Side-chain swaps in an antibody Fv against 3-dehydroquinate dehydratase

The target was 3-dehydroquinate dehydratase from Bacillota.

Target sequence: MKRVLVILGPNLNMVGVREKGVYGDETAESINLQILEHAQKLGYSCEIFQSNHEGDIIDKIHACRGNYDGVVLNAGALTHYSYALHDAIACVRIPFVETHMSNIHAREEFRHKSVIADVCAGQICGFGKFSYFLALDALKNLM

Starting Fv, numbered sequentially along each chain: VH: QVQLVQSGAEVKKPGASVKVSCKASGYDFPAAFTHWVRQAPGQGLEWMGYIFPAMNLIKYNEKFKGKATMTSDTSASTAYMELSSLRSDDTAVYYCARDLEELRDLDYWGQGTTVTVSS VL: DIVMTQSPSTLSASVGDRVTITCKASQSIRYDLAWYQQKPGKAPKLLISDASYLQSGVPSRFSGSGSGTEFTLTISSLQPDDFATYFCQQYKSSPLTFGQGTKLEIK

Predicted complex (target, then binder):
Amino acid sequence: MKRVLVILGPNLNMVGVREKGVYGDETAESINLQILEHAQKLGYSCEIFQSNHEGDIIDKIHACRGNYDGVVLNAGALTHYSYALHDAIACVRIPFVETHMSNIHAREEFRHKSVIADVCAGQICGFGKFSYFLALDALKNLM
Amino acid sequence: QVQLVQSGAEVKKPGASVKVSCKASGYDFPAAFTHWVRQAPGQGLEWMGYIFPAMNLIKYNEKFKGKATMTSDTSASTAYMELSSLRSDDTAVYYCARDLEELRDLDYWGQGTTVTVSS
Amino acid sequence: DIVMTQSPSTLSASVGDRVTITCKASQSIRYDLAWYQQKPGKAPKLLISDASYLQSGVPSRFSGSGSGTEFTLTISSLQPDDFATYFCQQYKSSPLTFGQGTKLEIK
């Protein structure tokens, strides 16, 4: 059984897009449950880790060695400026899929640059919560 | 809880300047955008610009270049907007508002700071 | 700059009415549109993101639709708490721009 980690960066715990109740919810919690369900359908053991702190995320990445077979990473704003995150990914030598809910290339110019893209196996962006599902599928052929 | 708390009302004479503060809590302030929006009496909303502290990025609406100066203090989780060379038509309520990277809308707003410019 | 035009500027309605407010963009903004409610003396409150997604805590009688250049905000059964001014706002490109507002008044 492949062991997959999903890492969610700063402020991603604040995502909320729908009213609770009759129409259902698309909160961070609801999205996380759907990620876990999709990973289970793919036959993965899956853990989700979220932190607002760069150091926590770096420490979690370092701990991936020997504990996880692949990583889905939405680093939030860190994507655009954290070279420490870049170096952490490079050190652990397991496949990372860089993931974004929005199409970062359709936003302001500074968002077009990912300082981690060159140490990830690929980038998936612009499909909302389905970006995570596609990233989990992509890992199947990388692990 | 997410909060944006702004400084109190200001009364100024023409030619003076004013600095409005916006203290954020409940989220990672440097990794989010803080926008400034003004509303003149009885008028609509007008975007002034934003600051993104994590990359030291500041974007002004061209209309307010030279009038507004946006800064931040990351250690205090506080954004500032200074208005210079005040005129009577700068009389307005000035709001700060949060923009998360993934959502791009203004999901939390400060209570507003009324700036009144009169002789 | 992307100009956002709302109609009507003022709308008079009674409790229980279905009301619709229209917002037009001067060029395609795809789904990058938010709706805000503002009551007198208060800051705007985000109601809807991405043209159609209700924010947490917003009553289900509010709905948004549209894409490209034409968008609508609908209140299916007007309540006393809904009398306010409503703004649309595009976030496709800088400068961010708001519609001029629609004041919803009690008839």
């Amino acid at each position: 059984m492949k062991r997959v980690l999903v890492i969610l960066g700063p402020n991603l715990n604040m995502v909320g897009v729908r009213e609770k109740g009759v129409y259902g919810d698309e909160t961070a919690e609801s999205i996380n449950l759907q990620i876990l369900e999709h990973a289970q359908k793919l036959g993965y053991s899956c853990e989700i880790f979220q932190s607002n702190h760069e150091g926590d995320i770096i420490d979690k990445i370092h701990a991936c060695r020997g504990n996880y077979d692949g990583v889905v990473l939405n680093a939030g704003a860190l994507t655009h400026y954290s070279y420490a995150l870049h170096d952490a990914i490079a050190c652990v030598r397991i496949p990372f899929v860089e993931t974004h809910m929005s199409n970062i290339h359709a936003r302001e110019e500074f968002r077009h640059k990912s300082v981690i893209a060159d140490v990830c196996a690929g980038q998936i962006c612009g499909f909302g919560k389905f970006s995570y599902f596609l990233a989990l599928d992509a890992l199947k052929n990388l692990m | 809880q997410v909060q944006l708390v702004q400084s109190g009302a200001e009364v100024k004479k023409p030619g003076a300047s004013v600095k409005v503060s916006c203290k954020a809590s409940g989220y990672d302030f440097p990794a989010a955008f803080t926008h400034w929006v003004r509303q003149a009496p009885g008028q609509g909303l007008e975007w002034m610009g934003y600051i993104f502290p994590a990359m030291n990025l500041i974007k002004y609406n061209e209309k307010f270049k030279g009038k507004a100066t946006m800064t931040s203090d990351t250690s205090a989780s506080t954004a500032y907007m200074e208005l210079s060379s005040l005129r009577s038509d700068d009389t307005a309520v000035y709001y700060c508002a949060r923009d998360l990277e993934e959502l791009r809308d203004l999901d939390y707003w400060g209570q507003g700071t009324t700036v009144t410019v009169s002789s | 700059d992307i100009v956002m035009t709302q109609s009507p500027s003022t709308l008079s309605a009674s409790v229980g009415d279905r009301v619709t407010i229209t917002c037009k963009a001067s060029q395609s903004i795809r789904y990058d549109l938010a709706w805000y409610q503002q009551k007198p003396g208060k800051a705007p409150k985000l109601l809807i993101s991405d043209a159609s997604y209700l924010q947490s805590g917003v009553p289900s009688r509010f709905s948004g639709s549209g894409s490209g250049t034409e968008f609508t905000l609908t209140i299916s059964s007007l309540q006393p708490d809904d009398f306010a001014t409503y703004f649309c706002q595009q976030y496709k490109s800088s400068p961010l721009t708001f519609g001029q507002g629609t004041k919803l008044e009690i008839k």

All structures and binding changes described here were predicted by a computational model, and none was observed in an experiment.

The first candidate carried VH L100Y, which exchanged a leucine in CDR-H3 for a larger, aromatic tyrosine. The starting design could not be placed reliably on the target, so the leucine's partners were unknown. The candidate ranked worse, and the start remained the parent, the design on which the next swap was made. The tyrosine variant had no reliable placement either, leaving no contacts to explain the result.

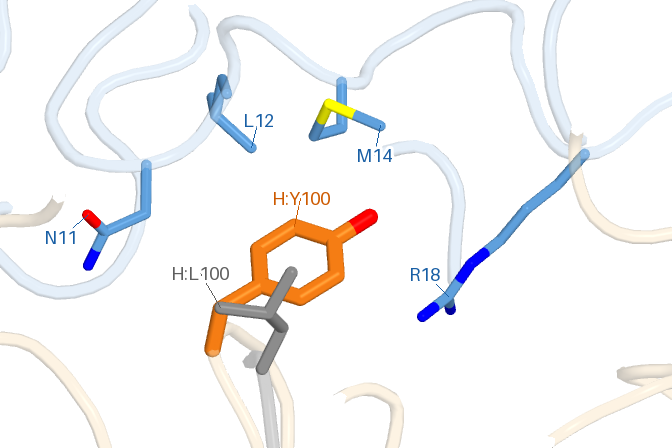
VH L100Y with target N11, L12, M14 and R18, showing the old side chain in gray, the new one in orange and target residues in blue. These views use one predicted model apiece and draw its polar contacts as dashes; some don't hold up in repeat predictions, and the text doesn't count them.

VH D99E lengthened the neighboring acidic side chain by one methylene group. The aspartate's contacts were likewise unknown. Predicted binding was far stronger, and this candidate became the parent. The complex could now be modelled with confidence, and VH E99 formed a salt bridge with target R107. The extra reach probably let the carboxylate meet a positive charge that aspartate could not comfortably engage.

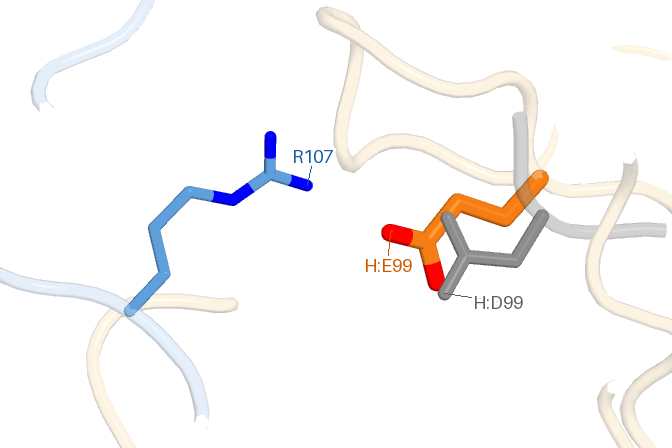
VH D99E shown with target R107.

VH L100F replaced the leucine, which in the new parent lay against target N11 and M14. Predicted affinity was lower, and leucine stayed. The phenylalanine touched target M14 and R18, and contacts shifted around it. VH E101 gained contact with target L12 and a hydrogen bond to the backbone of target A77, while VH R104 paired with target E108. However, VH F52 lost target F110, and VH E102 lost both its packing against target H100 and its hydrogen bond to target S102. Since tyrosine had also ranked worse, an aromatic ring here may have been too bulky for the loop to sit well.

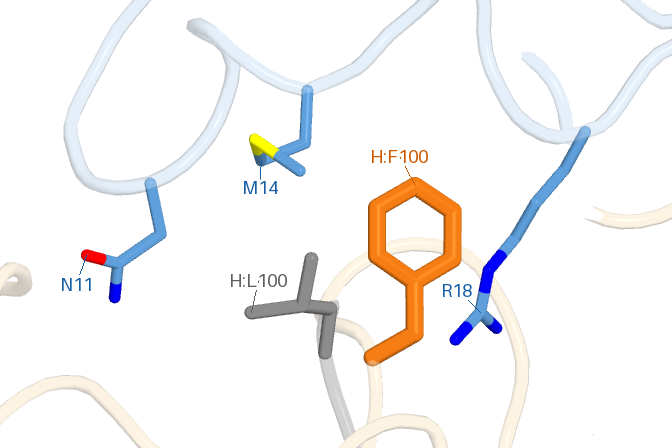
VH L100F shown with target N11, M14 and R18.

Further along CDR-H3, VH L103F changed a leucine that rested on target V15. The candidate ranked about level with the parent and was not carried forward. The ring kept the contact with target V15 and added target R18, while VH D28 picked up target P10. Additional contacts did not by themselves raise predicted affinity.

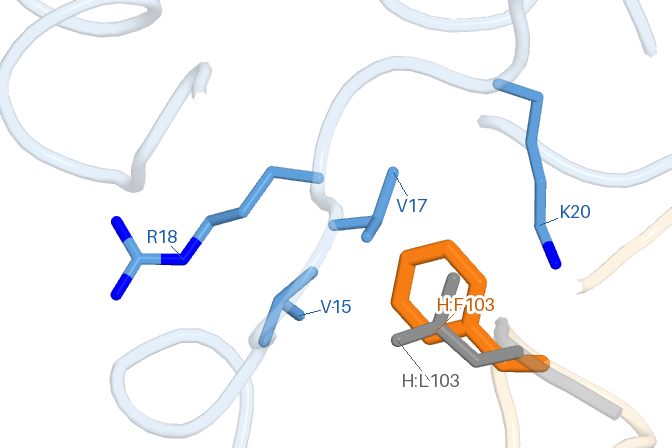
VH L103F shown with target V15, V17, R18 and K20.

In CDR-L2, VL S56T added a methyl group to a serine that only grazed target V17. Predicted binding was essentially unchanged, so serine was retained. Threonine brushed target V17 and E19, and the position was probably too peripheral for so small a change to matter.

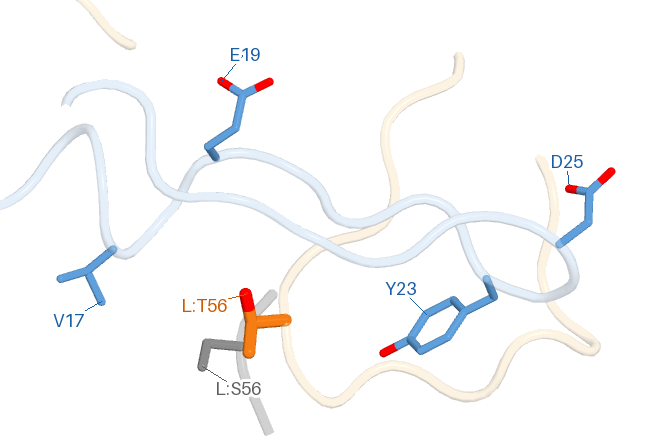
VL S56T shown with target V17, E19, Y23 and D25.

VH F52P put proline in place of a CDR-H2 phenylalanine that packed against target A77 and F110. This candidate was predicted to bind far worse and was dropped. It no longer had a dependable position on the target. Proline both removed a broad hydrophobic surface and restricted the backbone, and either effect could have been responsible.

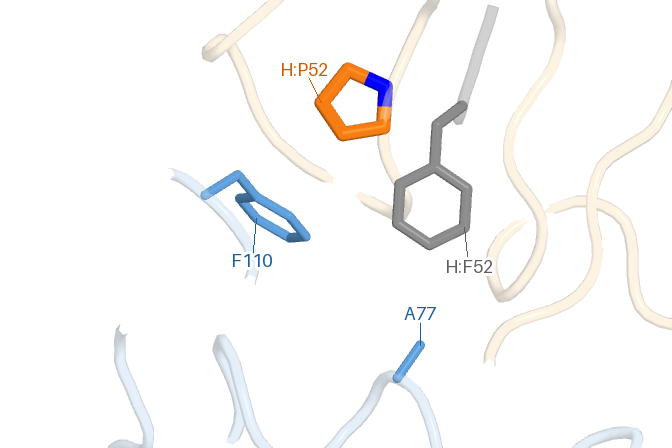
VH F52P shown with target A77 and F110.

VL Y53D introduced a negative charge into CDR-L2, where tyrosine had made only glancing contact with target R18. Predicted affinity stayed about the same, and the parent was kept. The aspartate lay against target K20, and VL L54 gained contact with target Y23. No salt bridge to the lysine appeared, which may explain why the added charge brought no clear benefit.

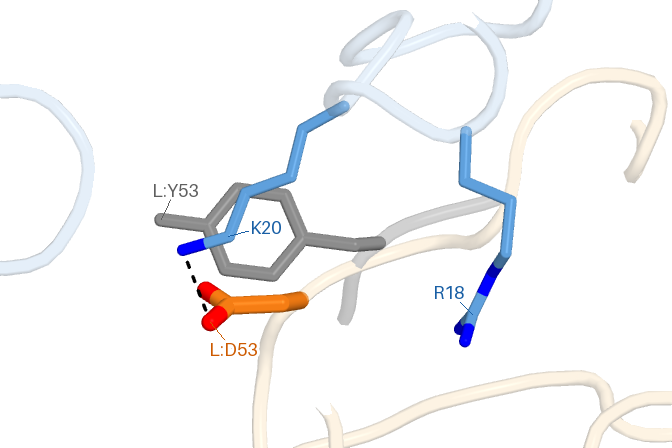
VL Y53D shown with target R18 and K20.

VH L103G removed the side chain that leaned on target V15. The ranking hardly moved, and leucine remained. Glycine made only a faint contact with target R107. With both phenylalanine and glycine tolerated, the side chain at this position appeared to contribute little, even though it sat within CDR-H3.

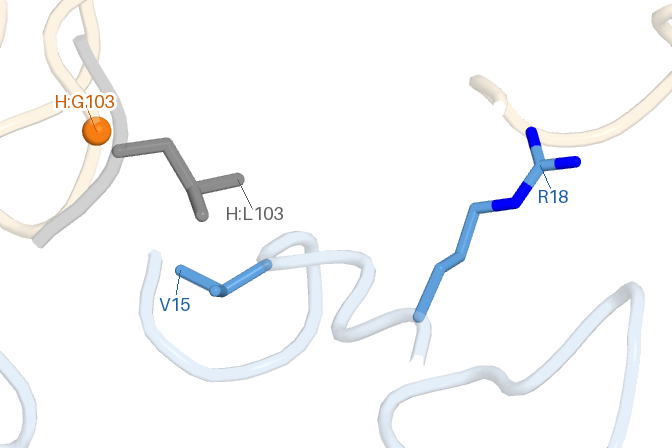
VH L103G shown with target V15 and R18.

In CDR-H1, VH D28S replaced an aspartate that touched target N52 and hydrogen-bonded through its own backbone to target N11. Predicted affinity was higher, and the swap joined VH D99E in the parent. Serine preserved both interactions. Elsewhere, VL S52 gained contact with target K20, and VH L100 lost target M14. The contacts did not clearly explain the gain. One possibility is that a small neutral side chain was cheaper to draw out of water than a carboxylate with no positive partner.

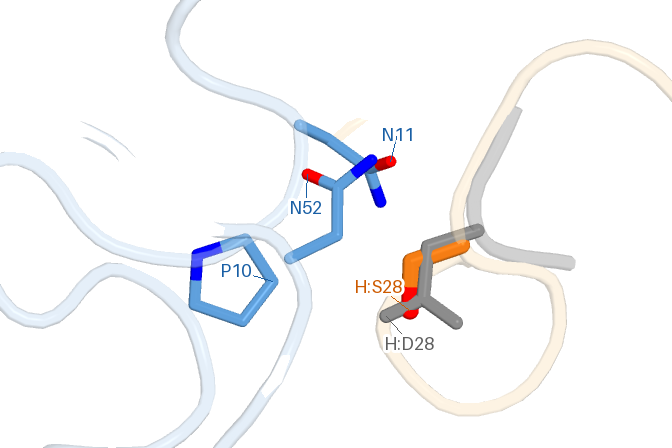
VH D28S shown with target P10, N11 and N52.

VH E99P substituted proline for the glutamate, which by now formed salt bridges with target R107 and R111. Predicted binding was far weaker, so glutamate stayed. The proline variant could not be positioned with confidence. It lacked the charge and may also have distorted CDR-H3. Taken with the aspartate result, this suggested that the position needed both a negative charge and enough length to deliver it.

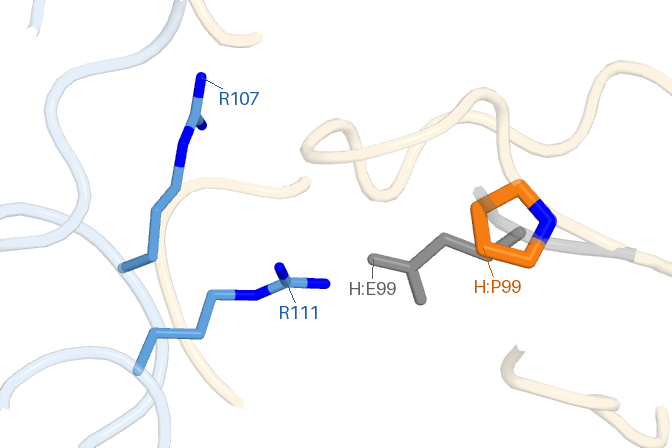
VH E99P shown with target R107 and R111.

VH F52P was then made in the current parent, where the phenylalanine lay against target A77 and Y81. The candidate ranked far worse and was set aside. This time the complex could be modelled, but the proline held no consistent contact with the target. VH P53 gained contact with target Y81 as VH M55 lost it, and VL S52 lost target K20. The large drop in two different parents supported a role for the phenylalanine in seating CDR-H2.

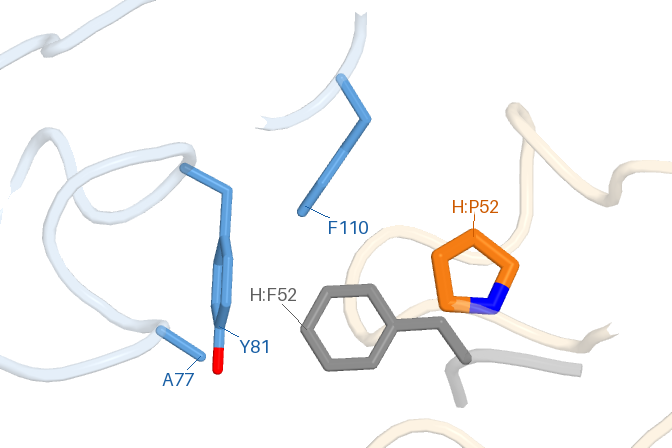
VH F52P shown with target A77, Y81 and F110.

VH Y50R placed a positive charge in CDR-H2, where tyrosine had lightly touched target E108 and F110. The candidate was predicted to bind worse, and tyrosine was retained. Arginine did pack against target E108 and form a salt bridge with it, but VH F33 lost its contact with target R111. The new ion pair may not have repaid the cost of partly burying a charge near a target segment that already carried arginines.

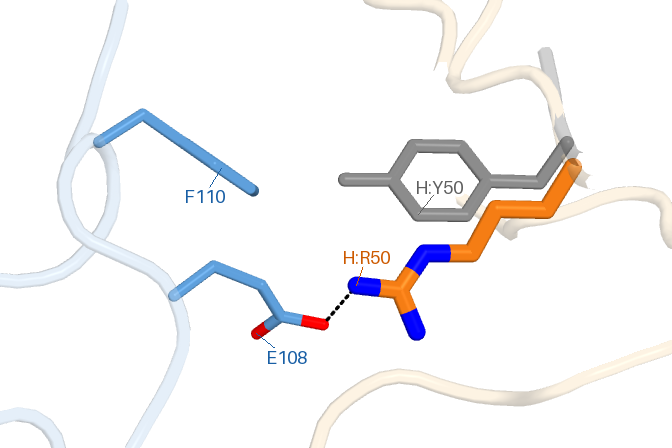
VH Y50R shown with target E108 and F110.

VH E102K reversed a charge in CDR-H3. The glutamate was nestled among target L12, V15, H100 and M101, with hydrogen bonds to target N74 and S102 and to the backbone of target M101 and S102. Predicted affinity was far lower, and the parent stood. Lysine merely skimmed target M101, S102 and R111. The salt bridge from VH E99 to target R107 also disappeared, as did the contacts of VL S52 and VL Y53 with target K20. A carboxylate accepts hydrogen bonds whereas lysine's ammonium group donates them, so the pocket probably could not satisfy the new side chain.

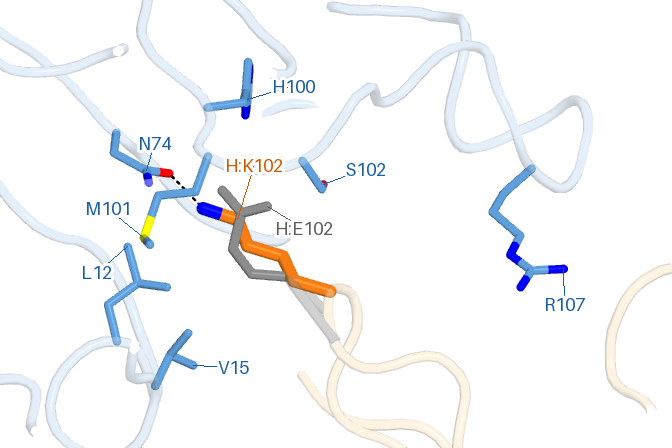
VH E102K shown with target L12, V15, N74, H100, M101, S102 and R107.

VH F33L exchanged a CDR-H1 phenylalanine, which pressed against target F110 and R111, for a smaller hydrophobic residue. Predicted binding was stronger, and the swap was kept. Leucine made only light contact with target E108, F110 and R111. VL S49 lost a hydrogen bond to target R18, and VL S52 lost contact with target K20. These losses did not account for the improvement, although the smaller side chain may have relieved crowding.

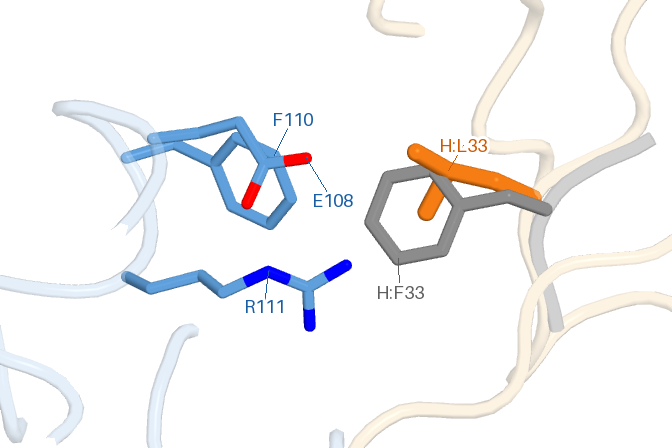
VH F33L shown with target E108, F110 and R111.

The best design of the series carried VH D28S + F33L + D99E and ranked far better than the start, with a confidently predicted interface.

Its sequence was: VH: QVQLVQSGAEVKKPGASVKVSCKASGYSFPAALTHWVRQAPGQGLEWMGYIFPAMNLIKYNEKFKGKATMTSDTSASTAYMELSSLRSDDTAVYYCARELEELRDLDYWGQGTTVTVSS VL: DIVMTQSPSTLSASVGDRVTITCKASQSIRYDLAWYQQKPGKAPKLLISDASYLQSGVPSRFSGSGSGTEFTLTISSLQPDDFATYFCQQYKSSPLTFGQGTKLEIK

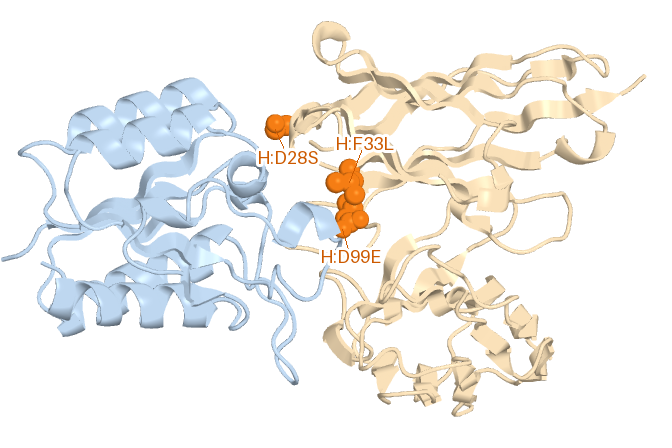
The whole final complex, with the target in pale blue, the Fv in pale orange and the side chains that differ from the start as orange spheres.

Against this target, the predictions favored an acidic CDR-H3 above all. Glutamate at VH 99 reached target R107 and R111, and glutamate at VH 102 hydrogen-bonded within the pocket around target N74, M101 and S102. VH E101 and VH D105 added salt bridges to target R111 and R18, respectively, though neither was tested by a swap. The other main support was hydrophobic, with the ring of VH F52 lying against target A77, Y81 and F110, flanked by VH A54, M55 and L57.

Around these positions, the predictions favored modest side chains: leucine over the aromatic residues tried at VH 33 and VH 100, and neutral serine over aspartate at VH 28. The swaps at VH 103, VL 53 and VL 56 made little difference. The predictions argued most strongly against proline at VH 52 or VH 99 and lysine at VH 102. They also disfavored arginine at VH 50, where a new salt bridge still came with weaker predicted binding.